The target is an AraC-type DNA-binding protein from Actinomycetes.

Target sequence: MAARPEAVADGADETALDLLRALLTGGAPPLFAAKDYIDRHLGDHELSPARVAAVVGMSARHLGRLFAAEGDTPGRYVLRRRLARARRELADPATRHRTIADIAHRWGFASHAHFTRVFRAEYGHPPTDLR

Starting nanobody (VHH) sequence: EVQLVESGGGLVQPGGSLRLSCAASGFTFSDYSMSWVRQAPGKGLEWVSYIGDIIGSTNYADSVKGRFTISRDNSKNTLYLQMNSLRAEDTASYYCARSLGGRRNFDVWGQGTLVTVSS

Computed backbone of the complex, before any changes:
Amino acid sequence: MAARPEAVADGADETALDLLRALLTGGAPPLFAAKDYIDRHLGDHELSPARVAAVVGMSARHLGRLFAAEGDTPGRYVLRRRLARARRELADPATRHRTIADIAHRWGFASHAHFTRVFRAEYGHPPTDLR
Amino acid sequence: EVQLVESGGGLVQPGGSLRLSCAASGFTFSDYSMSWVRQAPGKGLEWVSYIGDIIGSTNYADSVKGRFTISRDNSKNTLYLQMNSLRAEDTASYYCARSLGGRRNFDVWGQGTLVTVSS
């Protein structure tokens, strides 16, 4: 993966800078770090692409391009992870005492109605079917 | 123009297998949940299988669980149905359908591909 330092497109070849930063710090590649941060903060309904980008040290635009290379977006990734965690909790007998609304809120959904629509669109059935 | 085109149907013996394909065009395939729906001769529509657009979660009618597998390849804009252990009662025209949400809200349909299971 050869860098081209004289190329000036979106600033100093961000791919080469990311690799160099990871080598110098022993850290994970930036996309992996962004996903890790998202996964640890799914319950925060204020989670935003801008905040993720700031935490991992890049612009929101660059973060969007990293996700786009995998056919994804930061927002789709967040939604996918929230749905998976909410479904797991809904199906778990140990959490039967929690309402569907409480579980949706725990995983960052601001509205029960929105959660139900997105859940149904993904799984083909309402959340109540798991209870 | 939004289109869904099924292929892969044919004549197969009981116990055999077929793989159906559905080629999608004219829309962002990865943004939509998809279903397979079938219609046996002289009968109504029966939902067969569903696949989500965010995680790719799958769900099946009881009549096909364990025998059929729905999958998608978003890079090829293609939906698949792998049908194993086929039975005479699986004989039907199989349709690919784009979901608006849930198993009953479909706005785009393919022309269908005929599967005949006969000994």

All structures and binding outcomes described here are computed predictions, and none has been measured in an experiment.

The first variant mutates glycine 56 to lysine in the nanobody's CDR2 loop, and it is predicted to bind far worse than the starting design, which remains the baseline. The backbone of Gly56 forms a hydrogen bond with target Glu122, whereas the lysine variant cannot be placed reliably on the target. Glycine fits tight spaces and allows unusual backbone angles, so a long side chain may crowd or distort the loop.

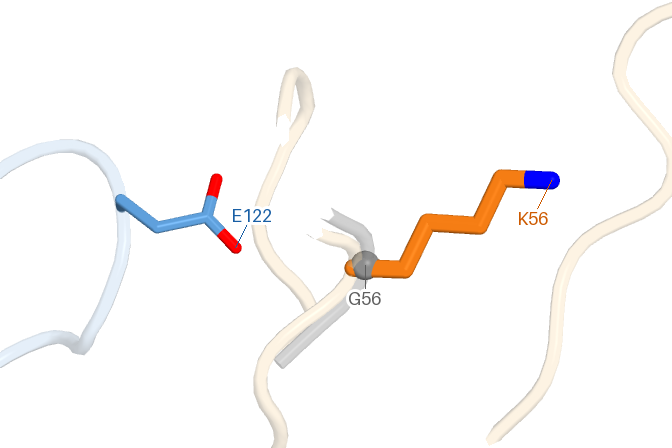
Glycine 56 to lysine, overlaid on the baseline pose near target Glu122, with the old residue in gray, the new one in orange and the target in blue. These views use one predicted model apiece and draw its polar contacts as dashes; the description keeps to bonds found in a majority of the models.

Mutating isoleucine 55 to valine, also in CDR2, sends computed binding sharply down. Ile55 rests against target Arg80, Ala84 and Glu122, and its backbone hydrogen bonds to Glu122. With valine, no dependable binding arrangement emerges. Valine is only one carbon smaller, which suggests that this position needs isoleucine's full reach.

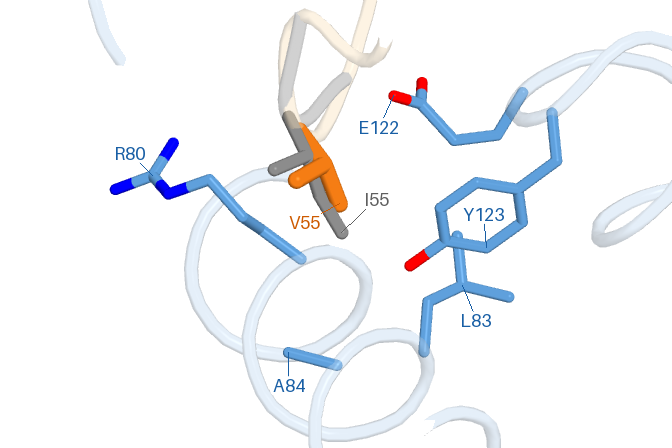
Isoleucine 55 to valine, with target Arg80, Leu83, Ala84, Glu122 and Tyr123.

In CDR1, serine 30 to arginine is expected to leave affinity about the same. The backbone hydrogen bond from Ser30 to target Arg76 gives way to a hydrogen bond from Arg30 to the backbone of target Gly71. The trade appears roughly even, and serine stays.

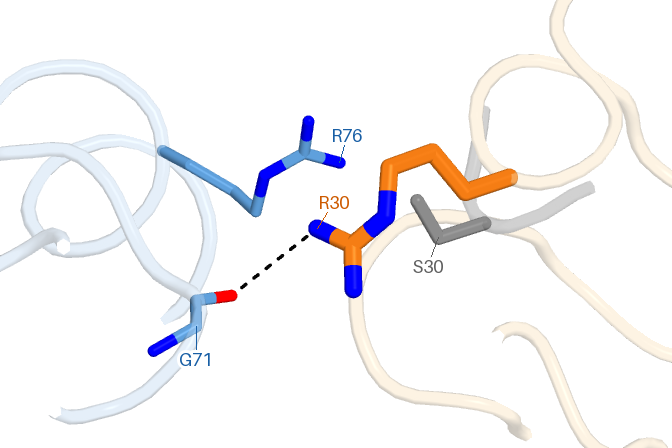
Serine 30 to arginine, with target Gly71 and Arg76.

The next variant changes aspartate 53 to alanine in CDR2 and is predicted to bind much like the baseline. Asp53 makes backbone hydrogen bonds to target Arg76 and Glu122, but it also holds a negative charge near the negative Glu122. Alanine removes that charge and keeps the bond to Glu122, while losing the one to Arg76. The benefit and the cost may cancel, and the mutation is not kept.

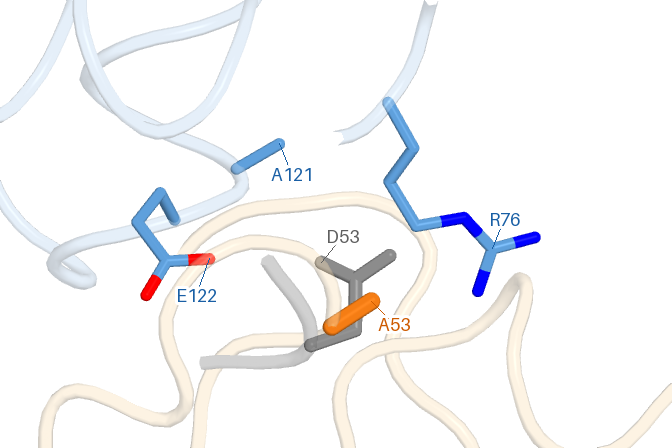
Aspartate 53 to alanine, with target Arg76, Ala121 and Glu122.

Isoleucine 55 to asparagine is expected to reduce affinity greatly. Where isoleucine lies against target Arg80, Ala84 and Glu122, asparagine yields no convincing complex. Even charged residues such as arginine and glutamate offer nonpolar surface along their carbon chains, and a small polar amide is probably a poor partner for it.

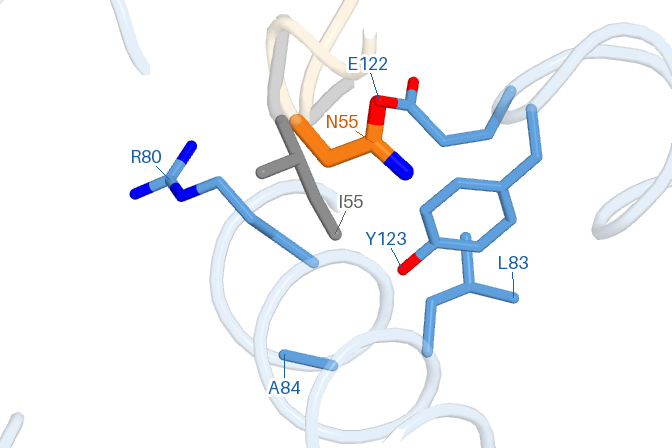
Isoleucine 55 to asparagine, overlaid on the baseline pose, with target Arg80, Leu83, Ala84, Glu122 and Tyr123.

With aspartate 53 to asparagine, computed binding goes up. Asn53 retains the backbone hydrogen bonds to target Arg76 and Glu122 without placing a like charge beside Glu122, although nanobody Tyr50 loses its packing against target Ala121. Alanine also removes the charge but gives up the Arg76 bond, so the gain plausibly comes from neutralizing the side chain while preserving its shape and the loop's bonds. This variant becomes the baseline.

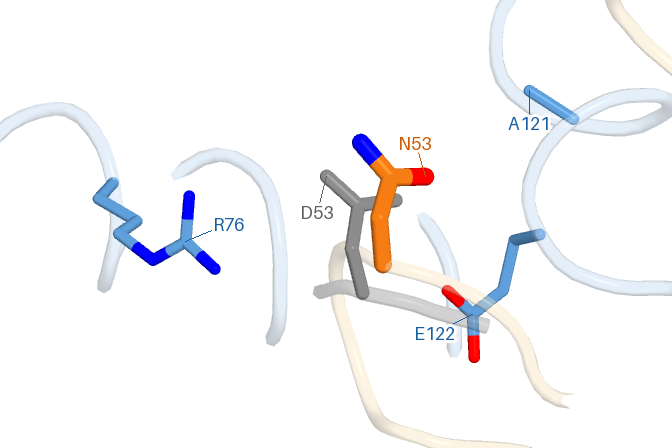
Aspartate 53 to asparagine, with target Arg76, Ala121 and Glu122.

On this new baseline, a variant with glycine 56 to arginine is predicted to bind much worse. The Gly56 backbone bonds to target Glu122, but with arginine the nanobody has no well-defined position on the target. A positive charge might seem a natural partner for glutamate, yet arginine fares like lysine, suggesting that space or backbone shape matters more here.

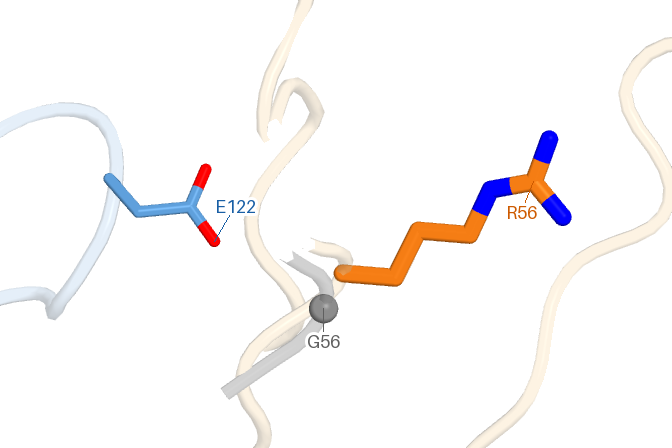
Glycine 56 to arginine, with target Glu122.

Computed binding falls steeply when CDR2 takes the mutation tyrosine 50 to proline. Tyr50 hydrogen bonds to the backbone of target Ala121 and lies against Tyr123 and Gly124. The variant gives no trustworthy complex to inspect, but proline lacks both the aromatic ring and the hydroxyl, and it may also disturb the strand leading into the loop.

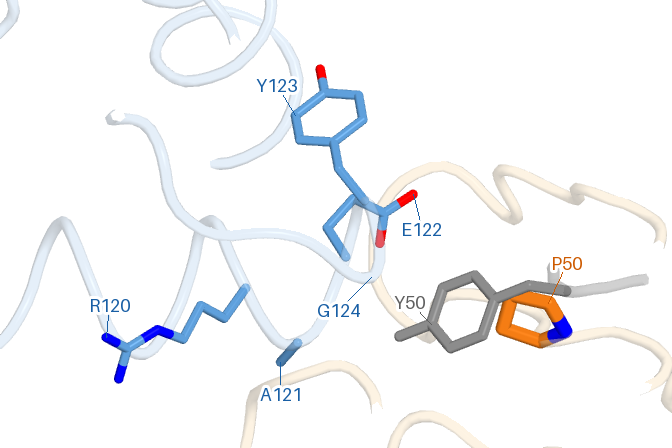
Tyrosine 50 to proline, with target residues Arg120 through Gly124.

Serine 30 to phenylalanine leaves computed binding essentially unchanged. In the current baseline Ser30 only grazes target Arg76, while Phe30 packs against it and makes a backbone hydrogen bond to it. The contacts do not explain why this brings no gain, and serine is retained.

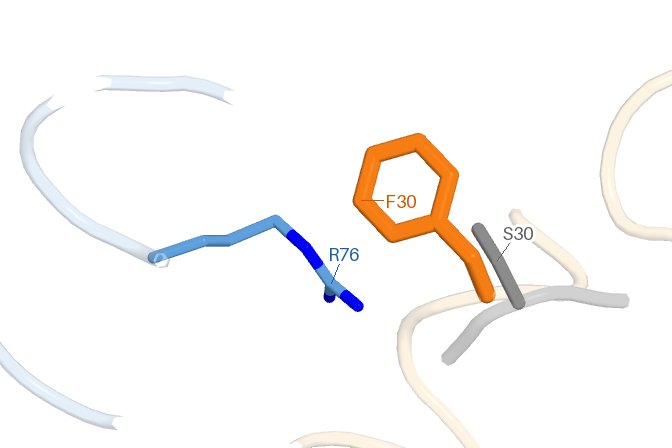
Serine 30 to phenylalanine, with target Arg76.

Back in CDR2, serine 57 to arginine is expected to reduce affinity severely. Ser57 hydrogen bonds to target Glu122 through both its backbone and its side chain, and it nestles against Glu122 and Tyr123. The arginine variant does not settle into a credible complex. A likely reason is that the long side chain cannot reproduce the short-range bond of the serine hydroxyl.

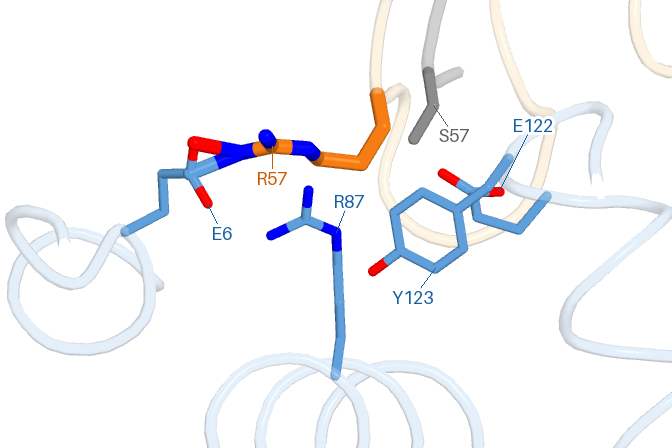
Serine 57 to arginine, with target Glu6, Arg87, Glu122 and Tyr123.

A variant carrying isoleucine 54 to leucine in CDR2 is predicted to bind better. Ile54 contacts target Leu79, Arg80 and Leu83, whereas Leu54 contacts Arg76, Leu79 and Arg80, keeping the backbone hydrogen bond to Glu122. Its neighbor Ile55, which also touches target Leu83 in the baseline, loses that contact. Leucine is the same size as isoleucine but branches farther from the backbone, so it may simply fit this helix more comfortably. Leu54 joins Asn53 in the baseline.

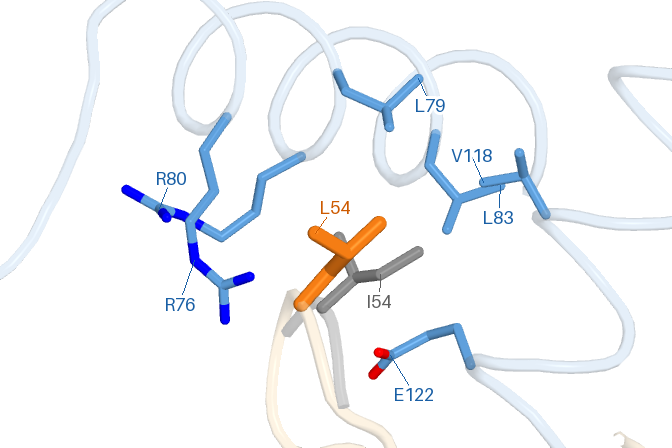
Isoleucine 54 to leucine, with target Arg76, Leu79, Arg80, Leu83, Val118 and Glu122.

Changing serine 57 to glycine brings computed binding far down. Glycine has no hydroxyl to bond with target Glu122 and no side chain to set against Tyr123, and the variant's placement on the target is uncertain. Since both a larger and a smaller residue do poorly, crowding alone is an unlikely explanation, and serine's own interactions probably matter.

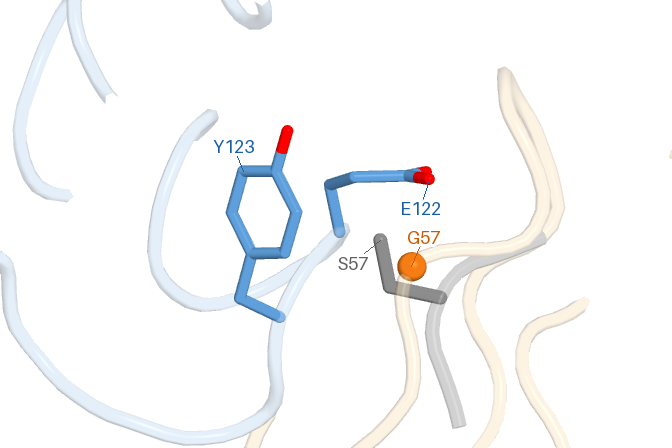
Serine 57 to glycine, with target Glu122 and Tyr123.

In CDR3, arginine 104 to aspartate is expected to enhance affinity. Arg104 has no lasting contact with the target, while Asp104 forms a salt bridge with target Arg120. Nanobody Arg103 also gains a backbone-to-backbone hydrogen bond with target Gly124, and Ile55 regains its contact with target Leu83. Reversing the charge gives Arg120 a complementary partner and may help seat CDR3. Asp104 is carried forward along with Asn53 and Leu54.

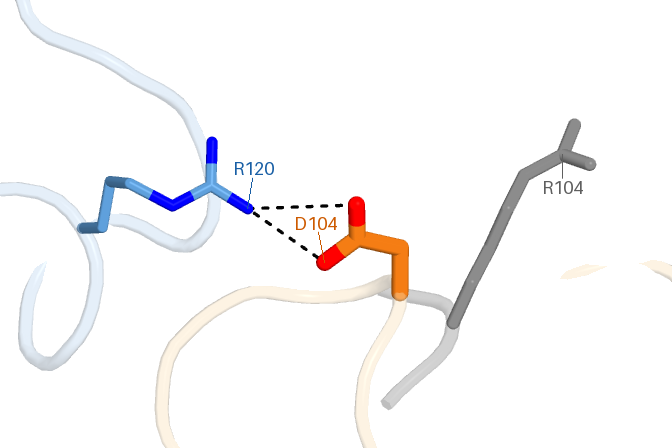
Arginine 104 to aspartate, with target Arg120.

Nearby in CDR3, glycine 102 to threonine gives a variant predicted to bind worse. Gly102 only brushes target Arg120, Ala121 and Gly124, and Thr102 is similarly peripheral, skimming Arg120 and Gly124. The main losses fall on its neighbors: Arg103 gives up its backbone bond and packing with target Gly124, and Asp104 loses the salt bridge to Arg120. The branched threonine probably reshapes the loop, so a residue with little contact of its own can still matter. Glycine stays.

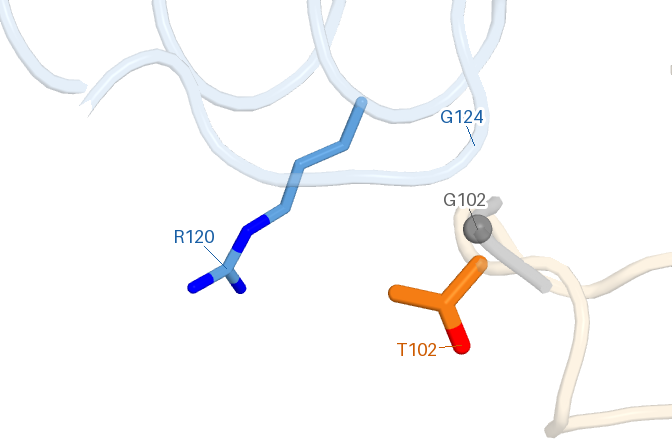
Glycine 102 to threonine, with target Arg120 and Gly124.

Isoleucine 55 to asparagine, tried now on the baseline containing Asn53, Leu54 and Asp104, makes computed binding drop a long way. Here Ile55 lies against target Arg80, Leu83, Ala84 and Glu122, with its backbone bonded to Glu122. Asparagine again leaves no reliable complex, so the gains elsewhere apparently cannot make up for this nonpolar packing.

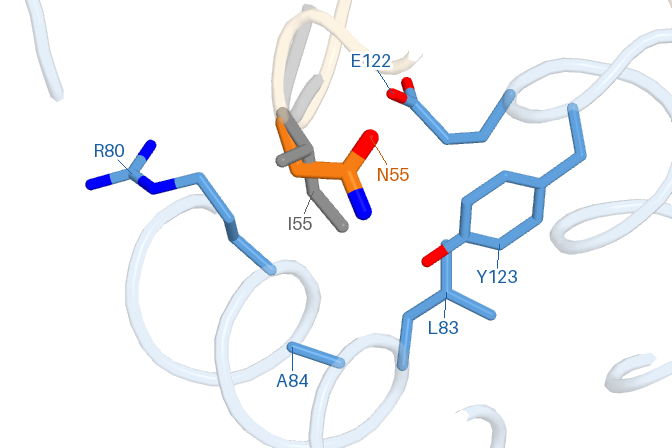
Isoleucine 55 to asparagine, overlaid on the updated baseline pose, with target Arg80, Leu83, Ala84, Glu122 and Tyr123.

The best design overall combines aspartate 53 to asparagine, isoleucine 54 to leucine and arginine 104 to aspartate. It is predicted to bind far better than the starting design, with moderate confidence in the modelled interface.

Final nanobody sequence: EVQLVESGGGLVQPGGSLRLSCAASGFTFSDYSMSWVRQAPGKGLEWVSYIGNLIGSTNYADSVKGRFTISRDNSKNTLYLQMNSLRAEDTASYYCARSLGGRDNFDVWGQGTLVTVSS

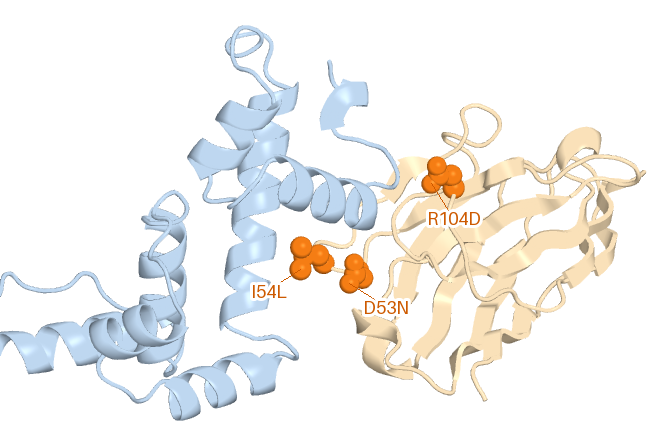
The whole final complex, with the target in pale blue, the nanobody in pale orange and the mutated side chains as orange spheres.

The predictions favor a binder whose CDR2 gathers around target Glu122, with backbone hydrogen bonds from positions 53 through 57. Within that stretch they favor a neutral asparagine at 53, glycine at 56 and serine's small hydroxyl side chain at 57. Leucine at 54 and isoleucine at 55 supply nonpolar shapes that fit against the target helix from Arg76 to Ala84.

Along target Arg120 to Gly124, the modelled nanobody relies on the ring and hydroxyl of Tyr50, supported by hydrogen bonds to the target backbone from Ser33, Asn59 and Arg103, which no variant tests. In CDR3, the predictions favor a negative side chain at 104 to pair with target Arg120, and a flexible glycine at 102.

They disfavor long, positive side chains at nanobody positions 56 and 57, even with a glutamate close by, as well as glycine at 57, a shorter or polar residue at 55, proline at 50 and threonine at 102. Position 30 tolerates the large side chains tried there, but neither improves predicted binding.